# Nanobody swaps against an HMA domain-containing protein

Our target is an HMA domain-containing protein from Bacillaceae.

Here is its sequence: MEQQDVIKIHGPLSQKDTDEIVRSLNGVWGVLKADVNQESGEARIGYDKNAASIQDFQQAIRDSGYDIETDNQNLPGK

And here is the starting nanobody, numbered straight along the chain: EVQLVESGGGVVQPGGSLRLSCAASGFTVSDYDMYWYRQAAGIERELIASISVDGRTNYVDSVKGRFTISRDNSENTMYLQMNSLRAEDTGLYYCAKQATWEEDLRSSDPNGFLVWGQGTLVTVSS

This is the structural model for those sequences.
């Protein structure tokens, strides 16, 4: 039922950025609580696992124009 | 101390209506995202309706068009109007409030993002 995940967002993030990200996450069905730490770039999301998945949150953040840390998406050229 | 007290449950025939109330104390209902859950016997609680601080409402598909979440700030109460009730709507109905960071930090439950009421029973049977 209730579950928490953390998504790391590439920074730096302004207060306006964190407000936009929180707003986007709260628009996803099943999100119960969302907070973004401006300094660390960590989005903490509490959600109903029967209503939403981490992929939904990742996509909402990307759709807002922010990059996230997942499986080192930039690895091959480095 | 934060409290949520549900009421309005009862026995109703299929096609009937009920209005559930969630009376709040220790906080103002319009300051938090608020939720209705239900639990049929033997299964996990199901999120069925939400109302955000800005007044946006959402519903699980199985209740859309039949249930309406609302709140009355003068009564500090959230409501669930349930119309066209079906046997599968039978269950224990809970209201819940989004926990503050302070409430979350006090909880021993690492997934305790909600503060819950005690529940009110709805039985839909002919």

Every structure and binding effect we discuss is computed, and none is measured.

## 1. Q to Y at position 98

We begin in the binder's CDR3 loop, swapping Q to Y at position 98. The starting design, our running best for now, has no reliable placement on the target, so we can't say what Q98 touches. What happens to predicted binding with this swap is that it goes down. The variant can't be placed reliably either, which leaves us no contacts to explain the drop.

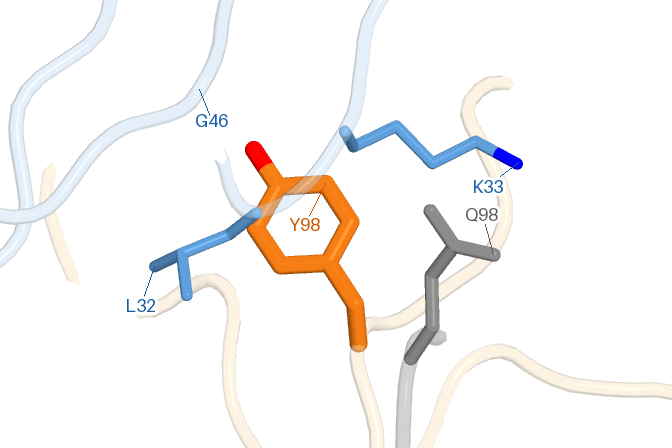
Here is Q to Y at position 98, with the old side chain gray, the new one orange, and target residues L32, K33 and G46 blue. Here and below, any dashes link polar atoms that lie close in one sampled model; the text follows the consensus of the predictions, so the two can differ.

## 2. N to Y at position 58

Over in CDR2, we swap N to Y at position 58, again without knowing the old residue's partners. What this swap does, basically, is reduce predicted binding. A small amide has become a large ring, but with the docking still uncertain, the cause stays open.

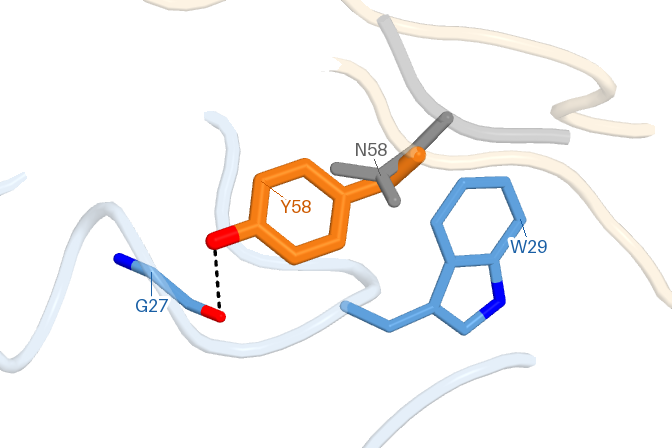
This is N to Y at position 58, with target residues G27 and W29.

## 3. D to G at position 104

Back in CDR3, we remove an acidic side chain whose contacts are unknown. It is D to G at position 104 that is being evaluated, and the result is predicted to bind about as tightly as the running best. There is still no settled pose, so losing the charge doesn't seem to achieve much.

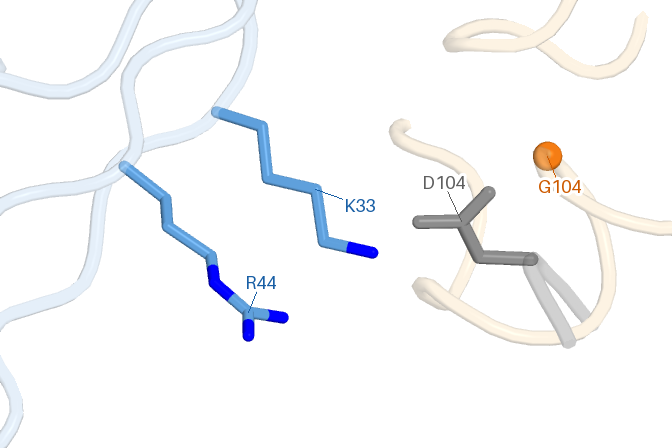
We see D to G at position 104, with target residues K33 and R44.

## 4. W to P at position 101

In the same loop, W to P at position 101 trades a broad aromatic ring, whose partners we can't assign, for a small, rigid residue. So here's the deal with this variant: it is expected to bind about the same. Neither version docks convincingly, so we learn little about the ring's role.

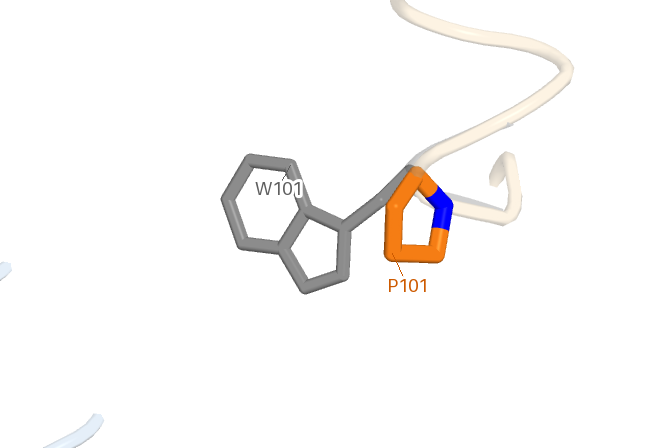
For W to P at position 101, the old binder is laid onto the new pose, and no target residue is near enough to draw.

## 5. D to I at position 104

Still working from the start, with its contacts unresolved, we swap D to I at position 104. What happens to predicted binding is that it goes up sharply, and this becomes the running best.

We now have a credible pose, with binder I104 resting against target K33. Lysine has a long hydrocarbon stem beneath its charge, which can suit a nonpolar neighbour. Since glycine makes no real difference here, the gain probably comes from what isoleucine adds, beyond simply removing the acid.

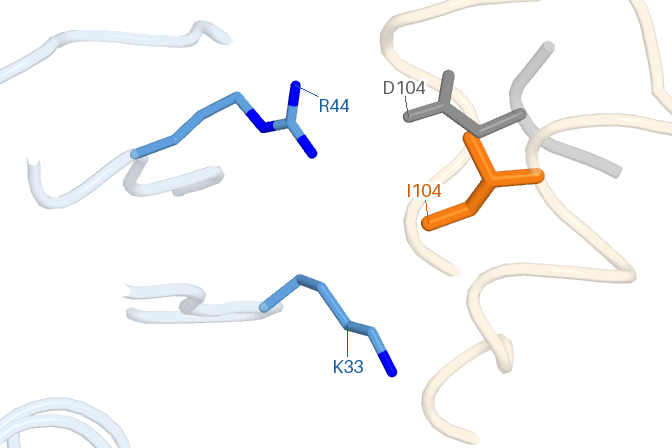
Here is D to I at position 104, with target residues K33 and R44.

## 6. N to W at position 58

Carrying I104 forward, we swap N to W at position 58, where the asparagine lies against W29 in a target loop. What this does, basically, is cut predicted binding severely. The new ring still meets target W29, so the contacts don't explain the loss. Tyrosine also does worse here, which suggests that the position has trouble accommodating large aromatics.

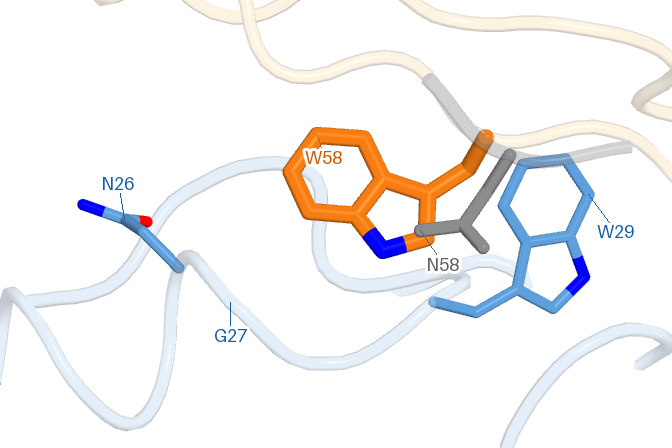
This is N to W at position 58, with target residues N26, G27 and W29.

## 7. Q to K at position 98

In the running best, binder Q98 hydrogen-bonds to the backbone of target L32 and leans on target K33. It is Q to K at position 98 that we evaluate, and the result is a far looser predicted binder. The pose becomes uncertain again. Plausibly, lysine can't reproduce the amide's hydrogen bonding, and its positive charge is unwelcome beside target K33.

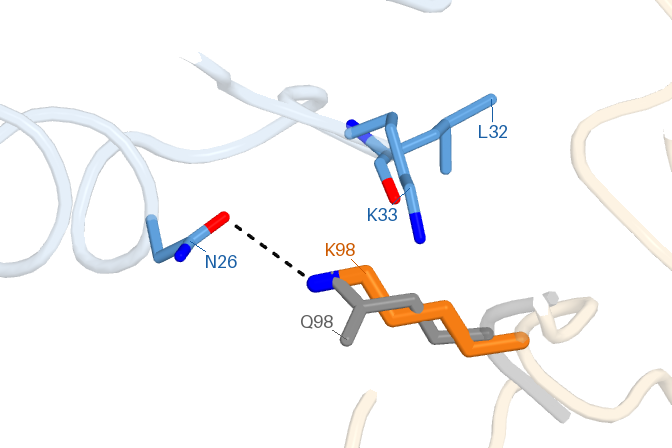
We see Q to K at position 98, with target residues N26, L32 and K33.

## 8. W to H at position 101

This step swaps W to H at position 101, where the tryptophan now lies across the target's strand residues K33, D35 and R44. So here's the deal: the variant is modelled to bind much worse.

Histidine only grazes target K33. Elsewhere, binder R45 meets target M1 and binder F113 makes a backbone hydrogen bond to target E2, while binder D109 comes near that same E2, acid beside acid. The smaller ring probably can't cover the patch that tryptophan spans.

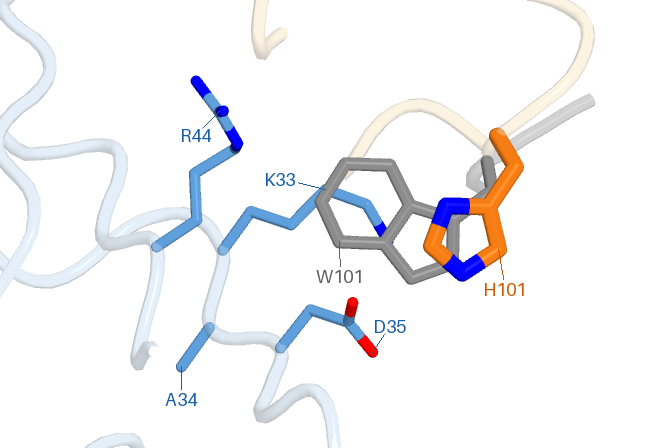
Here is W to H at position 101, with target residues K33, A34, D35 and R44.

## 9. W to P at position 101

We revisit W to P at position 101, this time with I104 present and the ring lying on target K33, D35 and R44. What happens to predicted binding is that it falls steeply.

Proline keeps no consistent contact, and target K33 loses both its packing with binder Q98 and its backbone hydrogen bond with binder A99. Binder D109 and F113 approach target E2 as in step 8. Why is the same swap neutral in step 4? Presumably because that design has no settled interface to lose.

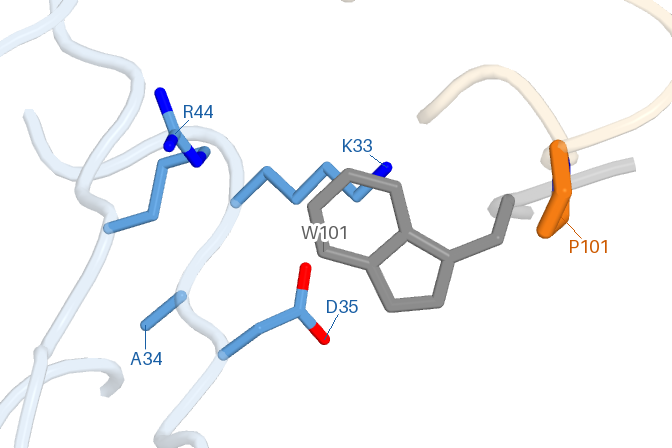
This is W to P at position 101, with target residues K33, A34, D35 and R44.

## 10. D to Q at position 33

Moving to the binder's CDR1, we swap D to Q at position 33. The aspartate only brushes N26, on a target helix. What this swap does, basically, is boost predicted binding, so Q33 joins I104 in the running best.

The glutamine hydrogen-bonds to the backbone of target N26. Binder Q98 also gains packing on target L32, while binder W101 loses its contact with target R44. Glutamine reaches farther than aspartate and can donate a hydrogen bond, which likely explains its advantage.

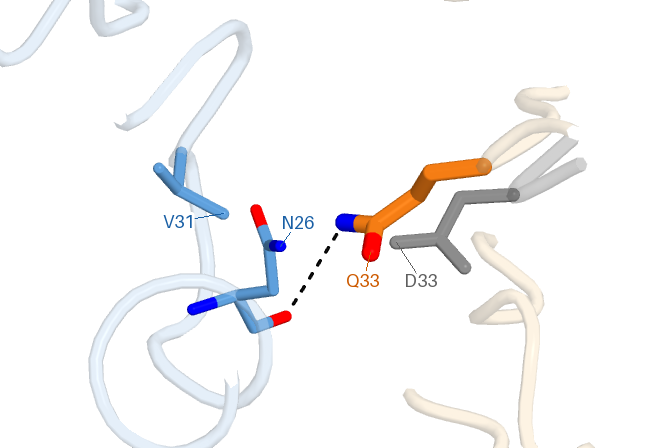
We see D to Q at position 33, with target residues N26 and V31.

## 11. Q to W at position 98

Binder Q98 now sits against target L32 and K33 and keeps its bond to the L32 backbone. It is Q to W at position 98 that is being evaluated, and the result is predicted to bind far more loosely than the running best. No dependable pose remains. Tyrosine, lysine and tryptophan all lose here, so glutamine's modest size and neutral amide seem to matter.

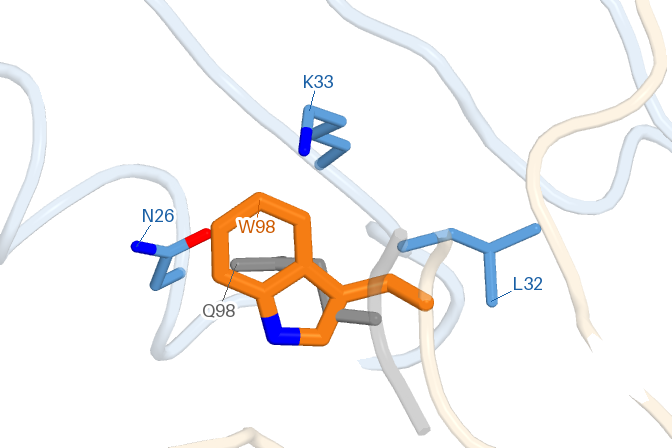
Here is Q to W at position 98, with target residues N26, L32 and K33.

## 12. Y to I at position 35

Next comes Y to I at position 35, in CDR1. The tyrosine nestles against target V31 and L32 and hydrogen-bonds to the V31 backbone. So here's the deal with this variant: its predicted binding is much worse.

Isoleucine hardly reaches target L32. Binder Q33 switches its backbone partner from target N26 to V31, binder Y37 gains packing on target D48, and binder Q98 loses its packing on target L32. The shorter side chain, lacking a hydroxyl, apparently leaves a gap that these shifts can't make up for.

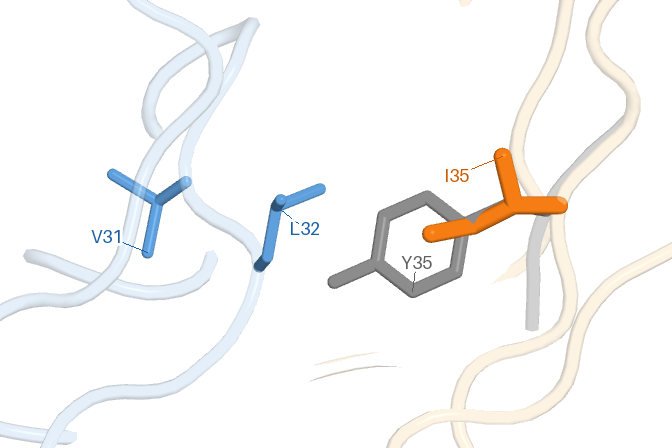
This is Y to I at position 35, with target residues V31 and L32.

## 13. L to M at position 114

In CDR3 we swap L to M at position 114, where the leucine presses against target L32. What happens to computed binding is that it drops a long way. Methionine still touches target L32, and binder Q33 even adds packing on target N26, so the contacts offer no clear explanation. Perhaps branched leucine fits in a way that a more flexible chain can't.

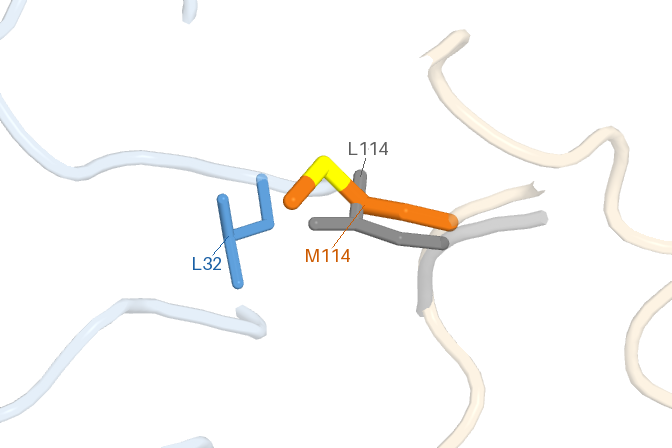
We see L to M at position 114, with target residue L32.

## 14. F to D at position 113

Next door, we swap F to D at position 113. This ring sits among the target's strand residues E2, Q4, L32, K33 and G46. What the swap does, basically, is reduce predicted binding drastically.

Aspartate keeps touching target L32 and K33, hydrogen-bonds to target Q4 and makes a backbone hydrogen bond to target E2. Binder Q98 also gains a bond to target N26. But the ring's broad coverage is gone, and a negative charge now sits near E2. Those costs likely outweigh the added hydrogen bonds.

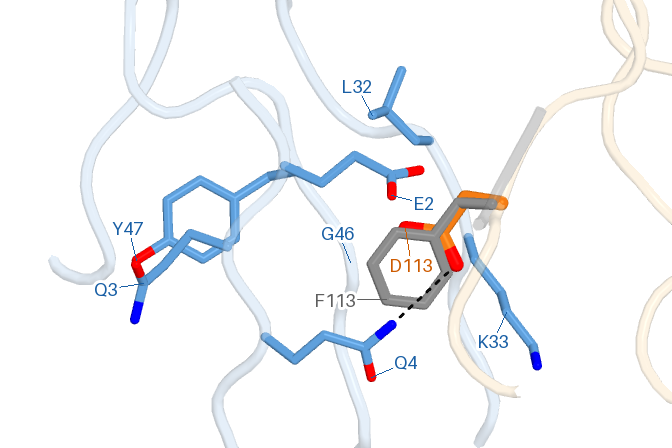
Here is F to D at position 113, with target residues including E2, Q4, L32, K33 and G46.

## 15. L to W at position 114

We return to the binder leucine that rests on target L32. It is L to W at position 114 that we evaluate, and the result is expected to be a much looser binder. It no longer has a trustworthy placement on the target. Tryptophan may simply be too bulky, and taken with methionine, it suggests that being hydrophobic isn't enough here.

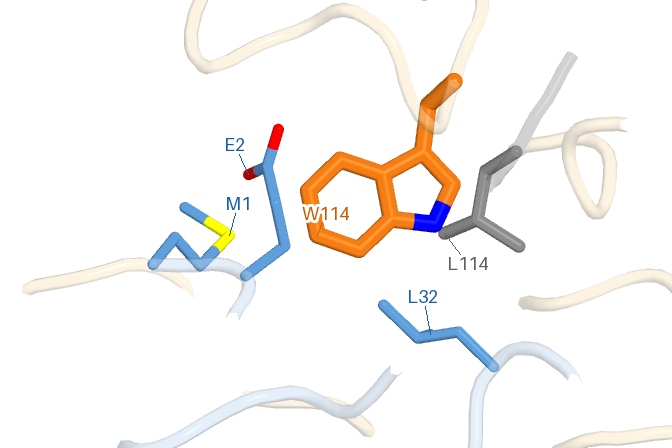
This is L to W at position 114, with target residues M1, E2 and L32.

## 16. Y to A at position 35

Now we swap Y to A at position 35, putting a methyl group in place of the side chain that meets target V31 and L32. So here's the deal: this variant is predicted to bind far worse. Its docking becomes uncertain too. As with isoleucine, the likely cause is the loss of both the ring's packing and the hydrogen bond to the target backbone.

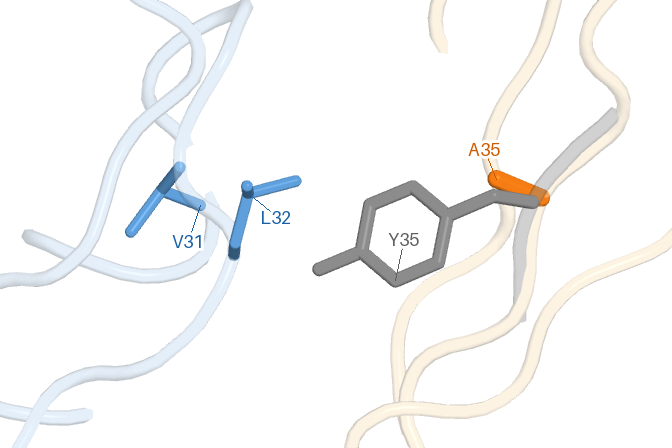
For Y to A at position 35, the variant is laid onto the earlier design's pose, with target residues V31 and L32.

## 17. F to L at position 113

This step swaps F to L at position 113, the ring that touches target E2, Q4, L32, K33 and G46. What happens to modelled binding is that it goes down. Leucine keeps those partners except for K33. The loss is milder than with aspartate, which suggests that a nonpolar side chain helps here and that the full ring fills the space better.

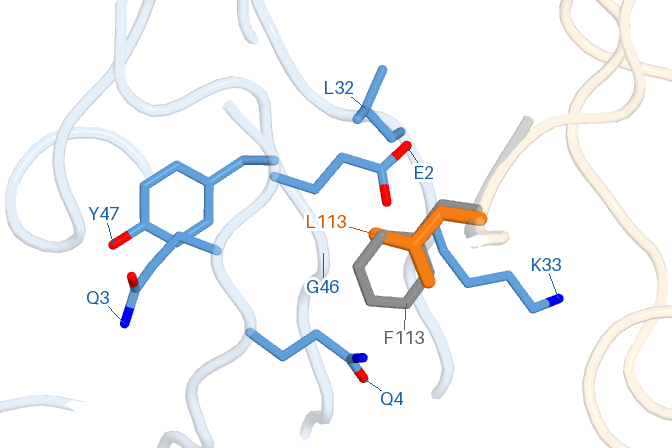
We see F to L at position 113, with target residues including E2, Q4, L32, K33 and G46.

## 18. S to L at position 50

In CDR2 we swap S to L at position 50, where serine makes only glancing contact with target W29. What this does, basically, is reduce predicted binding. Leucine does settle against W29, so the contact alone doesn't account for the result. Its length may make for an awkward fit.

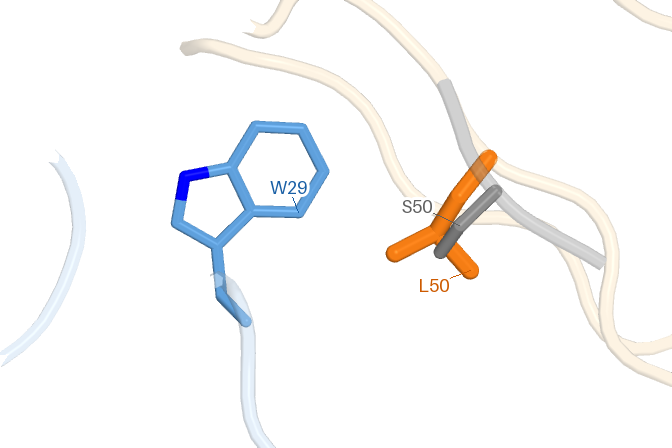
Here is S to L at position 50, with target residue W29.

## 19. S to V at position 50

We stay with that serine, at the edge of target W29. It is S to V at position 50 that is being evaluated, and the result is a tighter predicted binder than the running best, so we keep it.

Valine packs against target W29, and binder Q98 gains a hydrogen bond to target N26. Leucine reaches the same ring and loses, so the benefit probably depends on adding nonpolar surface in a compact shape.

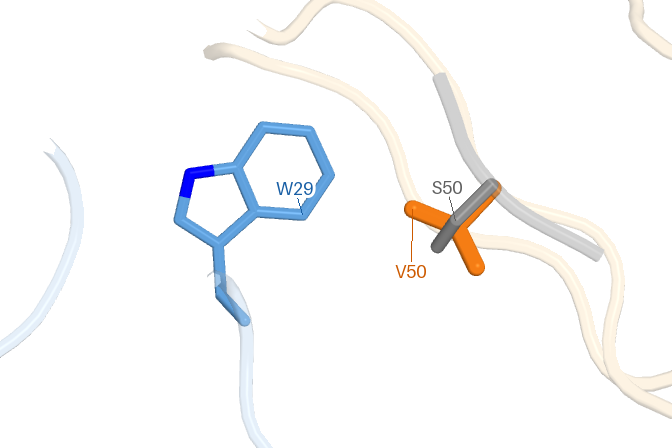
This is S to V at position 50, with target residue W29.

## What this target wants from a binder

The overall best carries D to Q at position 33, S to V at position 50 and D to I at position 104. It is predicted to bind far better than the start, with a confidently modelled interface.

Here is its sequence: EVQLVESGGGVVQPGGSLRLSCAASGFTVSDYQMYWYRQAAGIERELIAVISVDGRTNYVDSVKGRFTISRDNSENTMYLQMNSLRAEDTGLYYCAKQATWEEILRSSDPNGFLVWGQGTLVTVSS

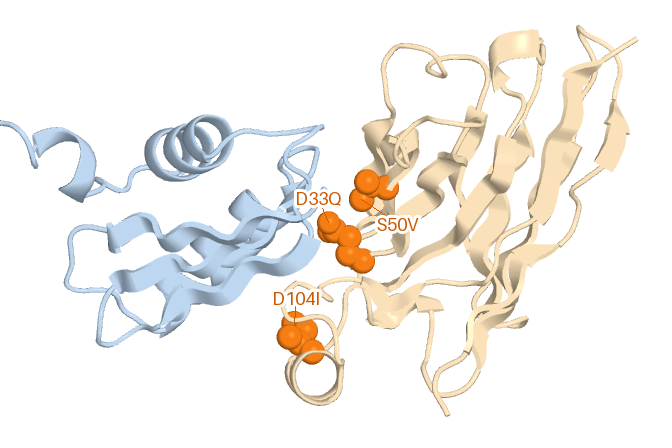
In the whole final complex, the target is pale blue, the binder is pale orange, and side chains that differ from the start are orange spheres.

Around target V31, L32 and K33, the predictions favor close packing combined with hydrogen bonds to the backbone. Binder Y35, Q98 and A99 supply those bonds, while branched, nonpolar I104 and L114 meet target K33 and L32 respectively. The binder's aromatic W101 and F113 extend that coverage over neighbouring strands.

At target W29, the predictions favor modest side chains, with valine at binder position 50 and asparagine at 58. Facing the backbone of target N26, they prefer glutamine to aspartate at binder position 33. Other contacts go untested, including binder D54's salt bridge to target R23 and the framework's contacts with target M1, W29, D48 and N50.

And what do the predictions steer us away from? Shrinking the aromatics at binder positions 35, 101 and 113, adding bulk at 50 beyond valine, putting large rings at 58 or 98, and changing leucine's shape at 114. They also disfavor an acid beside target E2 or a lysine beside target K33. An added contact seems to help only when the side chain making it also fits.